# Fitting a minibinder to a Bacillales zinc-finger-containing protein

How does a binder cover a surface where greasy side chains lie beside positive charges? Nonpolar groups favor burial, while charges need water or a partner. A largely helical site on a zinc-finger-containing protein from Bacillales poses this problem for a 65-residue minibinder.

Target: MRKERQIHCQGESFWEGYDLNCPYCHRPTQFLTSLEYYGRDFGANVYACIPCGASVGTHRRSKRPLGTMANAELRGLRKQAHNLFDPLWKNKLMGRTAAYTILRKMMGLSKEQAHIGMFNKGQCLVLIEILSRYWNSPNTTNHAKGDTNNV

Starting binder: MKKEKLKALLEEFAKELAGKDSPKVQKFLENFEEYYEAFYYFFEDADDDVTLAEIRFVAHTEFGL

All structures and binding outcomes here are computed predictions, not measurements. Each design makes substitutions in the running best, initially the starting binder. Residues belong to the binder unless identified as the target's.

## 1. E54I

Problem: E54 in helix 4 touches target M94, A98 and I102 and hydrogen-bonds to the target's G95 backbone. Would E54I hurt how the binder sticks?

Solution: Yes, it is predicted to hurt badly. No reliable binding arrangement emerges, perhaps because isoleucine cannot supply that hydrogen bond.

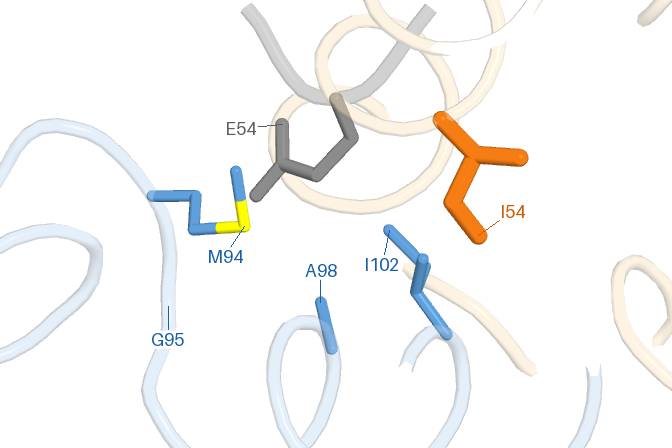
E54I is overlaid on the earlier pose, with the old side chain gray, the new one orange and target M94, G95, A98 and I102 blue. Throughout, dashed lines are the polar contacts of just the one model drawn; the text counts only contacts that most of the models share.

## 2. F42A+F43L+E54K

Problem: In helix 3, F42 contacts target I102, K105 and M106, while F43 joins E54 against target I102. Can F42A+F43L+E54K be regarded as beneficial?

Solution: No, it is predicted to be highly detrimental, leaving the binder's placement uncertain. Lost aromatic surface and a reversed charge could both contribute.

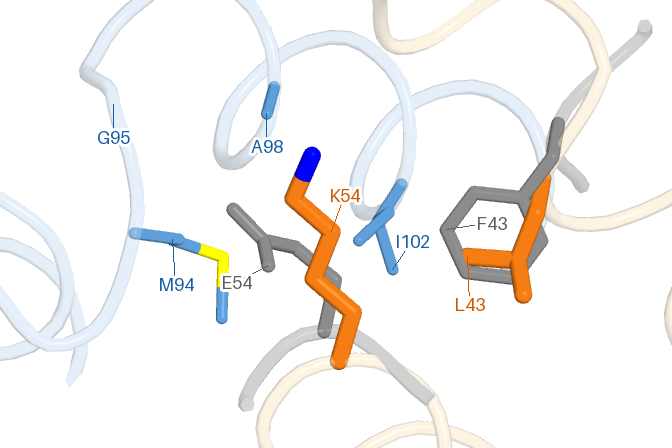
E54K and F43L appear with target M94, G95, A98 and I102.

## 3. F57M

Problem: F57 in helix 4 nestles among target L88, M94, I102, L131 and Y134. Does F57M render the binder less effective?

Solution: Yes, far less effective in the prediction, with no dependable pose. Flexible methionine probably cannot fill this hydrophobic pocket as a broad, rigid ring does.

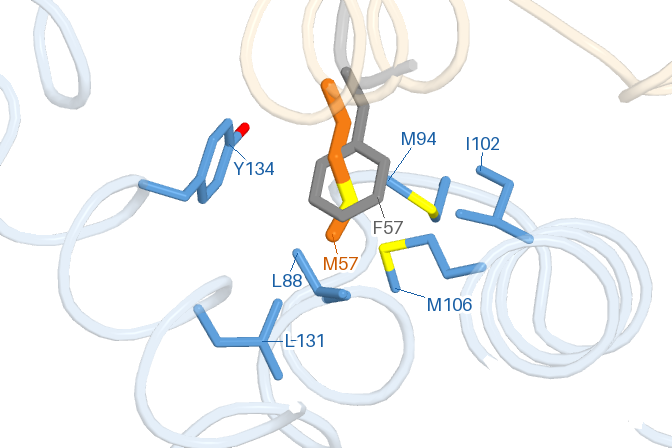
F57M is shown among target L88, M94, I102, M106, L131 and Y134.

## 4. Y41Q+D45W+H60W

Problem: Y41 in helix 3 rests against target K105 and hydrogen-bonds to it through its own backbone. Loop residue D45 forms salt bridges with target R104 and K105, and H60 in helix 4 meets target Y134 and S137. Does Y41Q+D45W+H60W improve complementarity?

Solution: No, predicted binding worsens sharply, and no convincing complex forms. Lost charge pairing, lost packing or crowding by tryptophan may be responsible.

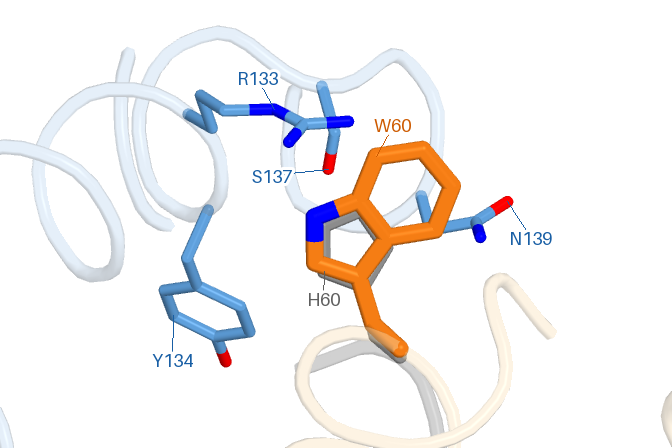
H60W appears with target R133, Y134, S137 and N139.

## 5. E44R+E62L+L65Q

Problem: Loop residue E44 forms a salt bridge with target K105, E62 in helix 4 grazes target M106, and terminal L65 has no regular partner. Which way does affinity move with E44R+E62L+L65Q?

Solution: Predicted affinity moves steeply downward, and the pose becomes uncertain. Arginine may repel target K105, though its effect is not isolated.

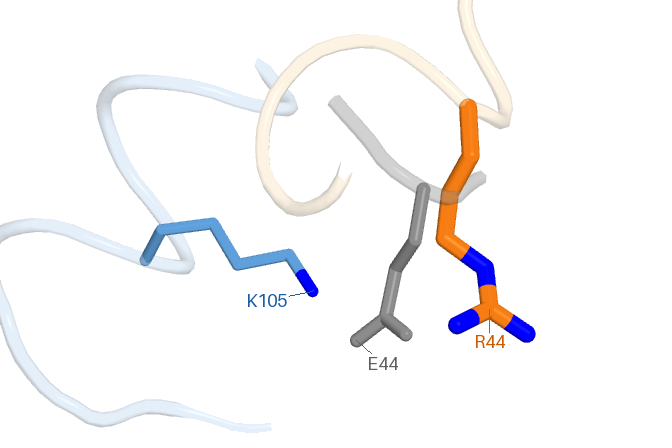
E44R is shown with target K105.

## 6. K15E+E62M

Problem: K15 in helix 1 makes no lasting target contact, and E62 only brushes target M106. Would K15E+E62M hurt binding?

Solution: No, it is expected to help, and this becomes the running best. M62 and F57 now both press against target M106, while E15 stays unengaged. Methionine plausibly suits that nonpolar neighbor better than glutamate, although K15E may contribute.

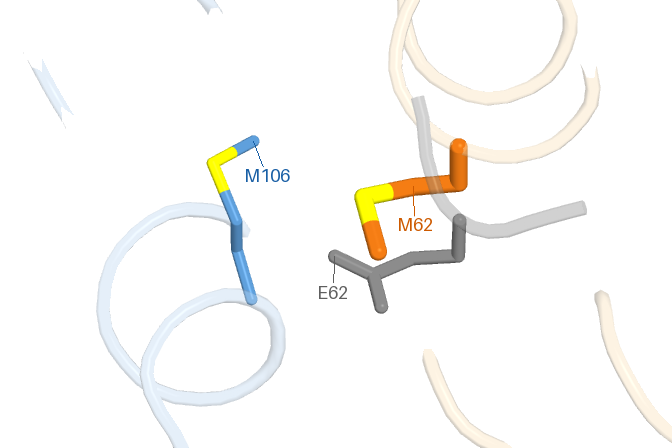
E62M appears with target M106.

## 7. R56M

Problem: R56 in helix 4 has no consistent target partner. Can R56M be considered beneficial for engagement?

Solution: No, it is computed to be detrimental. M56 also lacks a partner, so the contacts do not explain the loss.

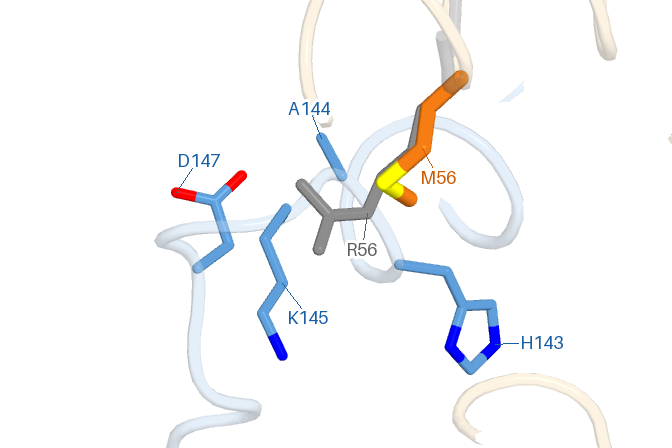
R56M is shown with target H143, A144, K145 and D147.

## 8. R56Y+L65V

Problem: Neither R56 nor L65 holds the target steadily. Does R56Y+L65V make the binder less effective?

Solution: Yes, it is predicted to be less effective. Y56 reaches target H143, while V65 stays free. Both designs replacing R56 suffer, hinting at an indirect role for arginine.

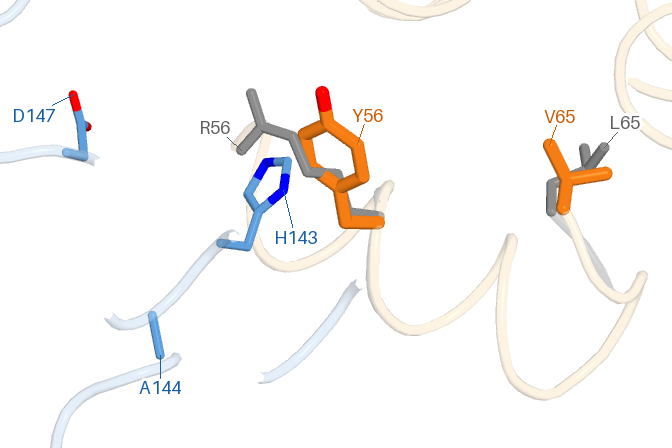
R56Y and L65V appear with target H143, A144 and D147.

## 9. K20R+K27A+H60I

Problem: K20 in a loop and K27 in helix 2 lack stable target contacts, while H60 leans on target Y134. Does K20R+K27A+H60I improve the fit?

Solution: Yes, modelled binding improves, making this the running best. R20 hydrogen-bonds to target N139, I60 contacts target Y134 and T140, and the T61 backbone gains a hydrogen bond to target R133. A27 remains unengaged. The added contacts may explain the gain, but no single substitution can take credit.

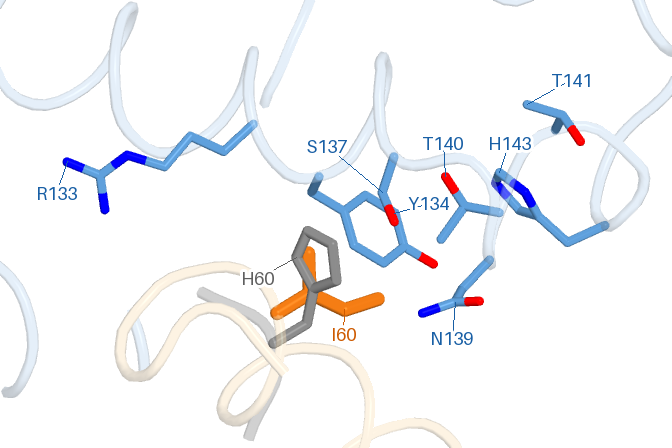
H60I is shown with target residues including R133, Y134, N139 and T140.

## 10. A46L

Problem: Loop residue A46 has no lasting hold on the target. Where does affinity go with A46L?

Solution: Predicted affinity stays about level, and the running best is unchanged. L46 meets target T97, A98 and T101, but Y41 loses a hydrogen bond to the target's K105 backbone. Gain and loss may cancel.

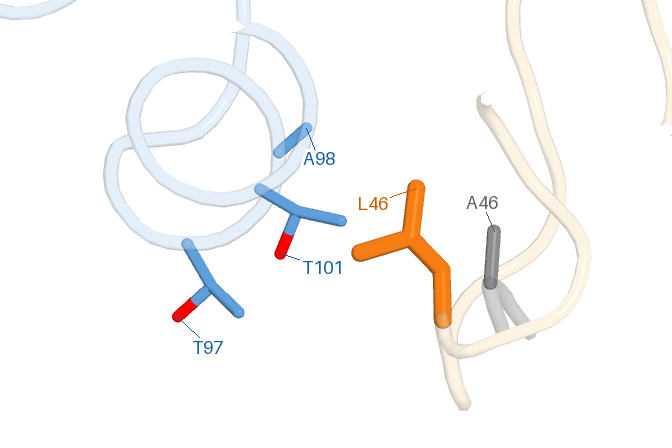
A46L appears with target T97, A98 and T101.

## 11. L65I

Problem: The backbone of L65 now hydrogen-bonds to target N139. Would L65I hurt how the binder sticks?

Solution: Yes, it is predicted to hurt. That bond survives, while Y41 loses its bond to the target's K105 backbone. A46L tolerates the same loss, so this is at most a partial explanation.

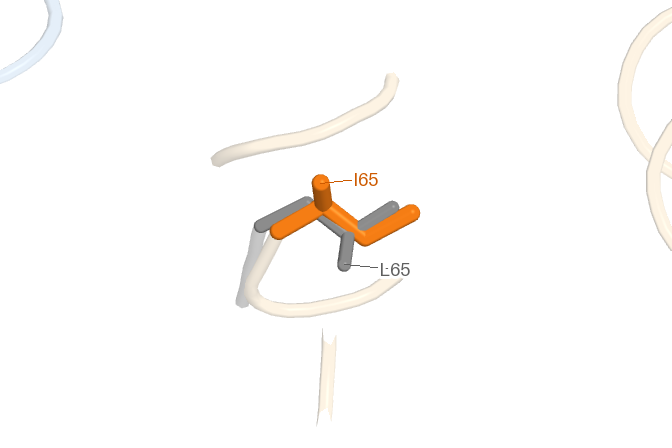
L65I is shown with no target residue close enough to draw.

## 12. F43M+E44F+F57Y

Problem: F43 touches target I102, E44 pairs with target K105, and F57 fills the pocket around target L88 and L131. Is F43M+E44F+F57Y beneficial?

Solution: No, it is predicted to be very detrimental, with no trustworthy docking arrangement. Burying a tyrosine hydroxyl could be costly, as could removing the F43 ring or E44 charge.

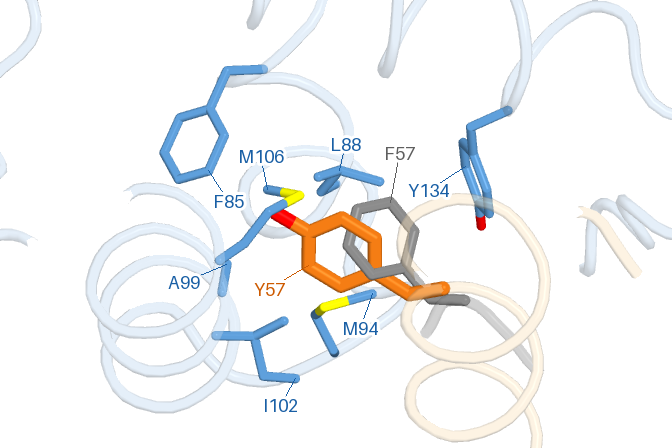
F57Y appears with target F85, L88, M94, A99, I102, M106 and Y134.

## 13. R20L+Y41F+L65H

Problem: R20 and L65 hydrogen-bond to target N139, while Y41 both lies against and hydrogen-bonds with target K105. Does R20L+Y41F+L65H leave the binder less effective?

Solution: Yes, predicted binding is much weaker. Both links to target N139 vanish. F41 keeps the packing and its own backbone's bond but, lacking a hydroxyl, loses the bond to the target's K105 backbone. These polar losses probably add up.

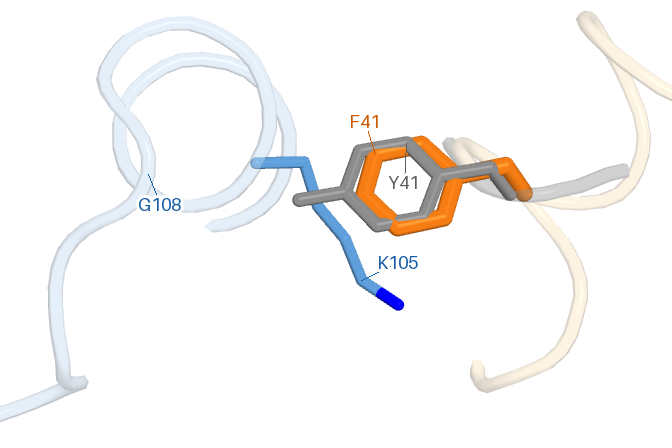
Y41F is shown with target K105 and G108.

## 14. F42W

Problem: F42 now rests against target K105 and M106. Does F42W improve complementarity?

Solution: No, computed binding worsens. W42 keeps both partners and M62 gains target I130, but V58 loses target I102 and Y41 loses its bond to the target's K105 backbone. The larger ring may shift its neighbors.

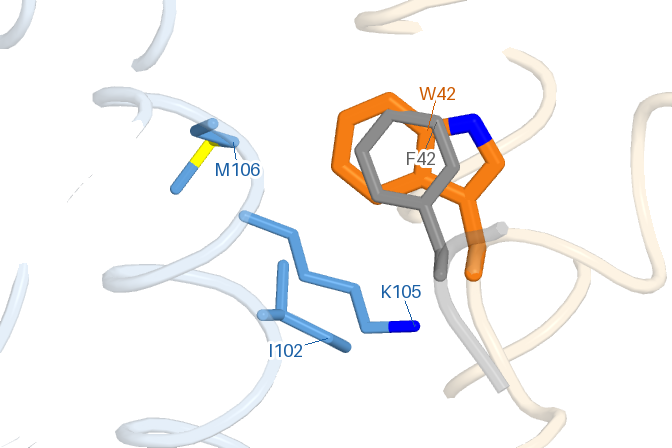
F42W appears with target I102, K105 and M106.

## 15. Y41I+F42S

Problem: Together, the rings of Y41 and F42 cover target K105 and M106. Which direction does affinity take with Y41I+F42S?

Solution: Far downward, by prediction, with no clear bound position. Removing both rings probably strips too much packing from the lysine's hydrocarbon stem and the adjacent methionine.

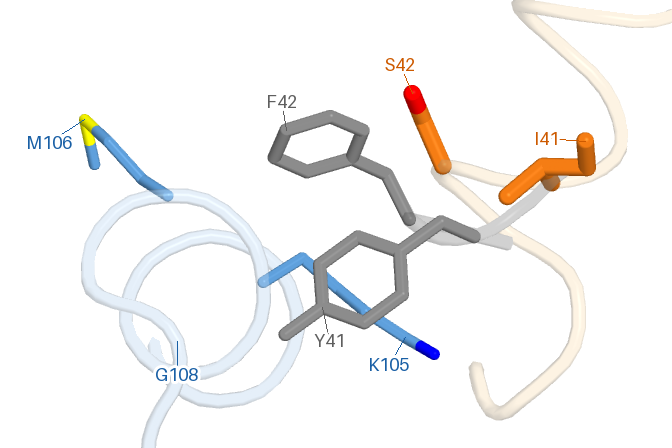
F42S and Y41I are shown with target K105, M106 and G108.

## 16. F42Y

Problem: F42 still lies against target K105 and M106. Would F42Y hurt binding?

Solution: No, it is predicted to help, giving a new running best. Y42 keeps both partners and M62 gains target I130, without the losses seen with tryptophan. A single ring with a polar tip may suit this partly charged spot.

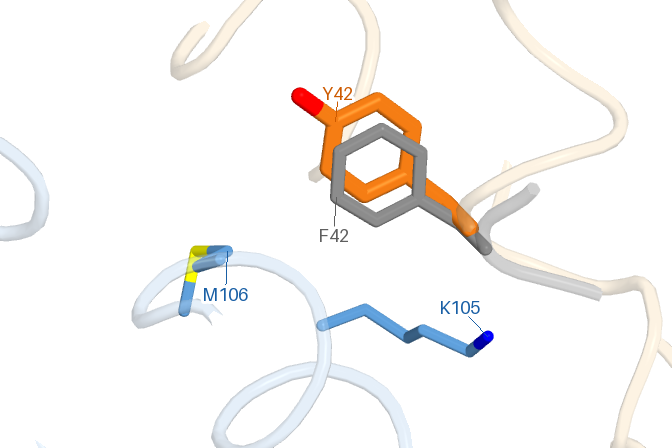
F42Y appears with target K105 and M106.

## 17. V58D

Problem: V58 in helix 4 touches target I102. Can V58D be regarded as beneficial?

Solution: No, it is expected to be severely detrimental, and the binder cannot be placed reliably. Aspartate likely pays heavily for shedding water beside isoleucine, and may also destabilize the helix.

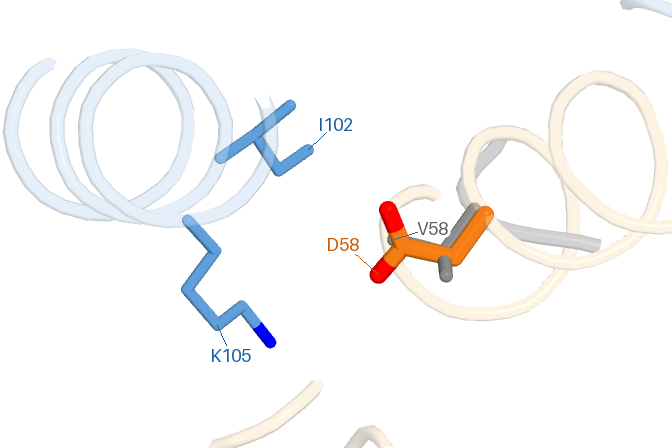
V58D is shown with target I102 and K105.

## 18. R20E+E44Q

Problem: R20 has no persistent target contact in the running best, while E44 pairs with target K105. Does R20E+E44Q render the binder less effective?

Solution: Yes, it is predicted to be far less effective. E20 finds no partner, and Q44 only skims target K105. Either the charge reversal or the lost salt bridge could matter.

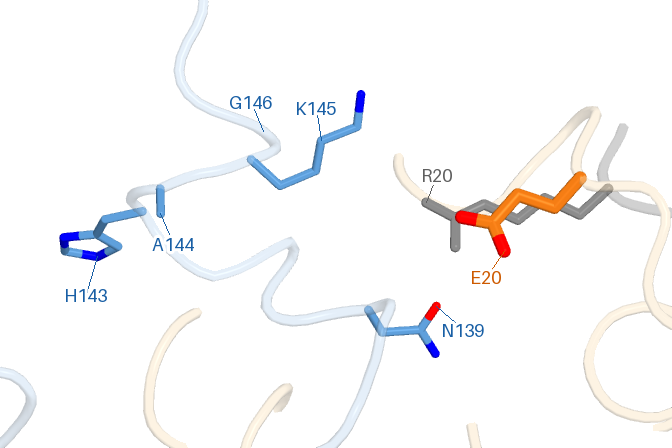
R20E appears with target N139, H143, A144, K145 and G146.

## 19. E44Q

Problem: E44 retains its salt bridge to target K105 in the running best. Does E44Q alone improve the fit?

Solution: No, predicted binding is essentially unchanged, and the running best stands. Q44 scarcely reaches target K105, so the bridge seems dispensable. This implicates R20E in the previous loss, alone or in combination, though direct contacts do not explain why.

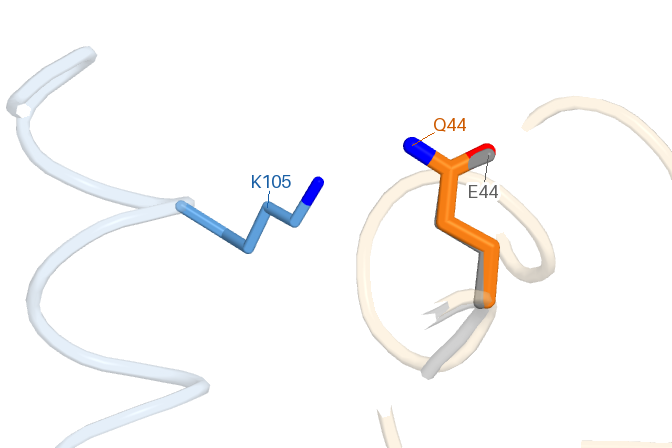
E44Q is shown with target K105.

## What does this target want from a binder?

The overall best is design 16, carrying K15E+K20R+K27A+F42Y+H60I+E62M. Its interface is modelled with confidence, and its predicted binding is far better than the starting binder's.

Final binder: MKKEKLKALLEEFAEELAGRDSPKVQAFLENFEEYYEAFYYYFEDADDDVTLAEIRFVAITMFGL

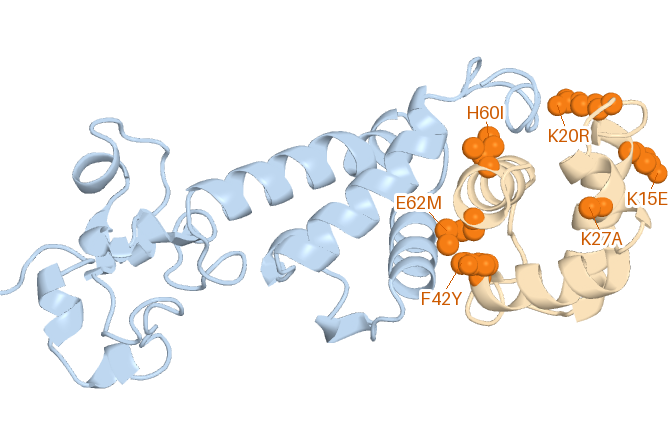
The final complex shows the target in pale blue and the binder in pale orange, with side chains that differ from the start as orange spheres.

The predictions favor a hydrophobic center, with phenylalanine at binder position 57 in the pocket formed by target L88, M94, I102, M106, L131 and Y134, and with F43 and V58 against target I102. M62 extends this surface to target M106 and I130, while I60 and T61 cover target Y134, although M62 and I60 each arrive alongside other substitutions.

Around that center, the predictions favor tyrosines at binder positions 41 and 42 beside target K105, and glutamate at 54. Acidic D45 pairs with target R104 and K105 but is never tested alone, whereas position 44 accepts neutral glutamine. R20, R56 and L65 seem worth keeping despite lacking steady contacts in the final complex.

The predictions disfavor methionine at binder position 57, an acid at 58, isoleucine at 54, tryptophan at 42 and probably a negative charge at 20.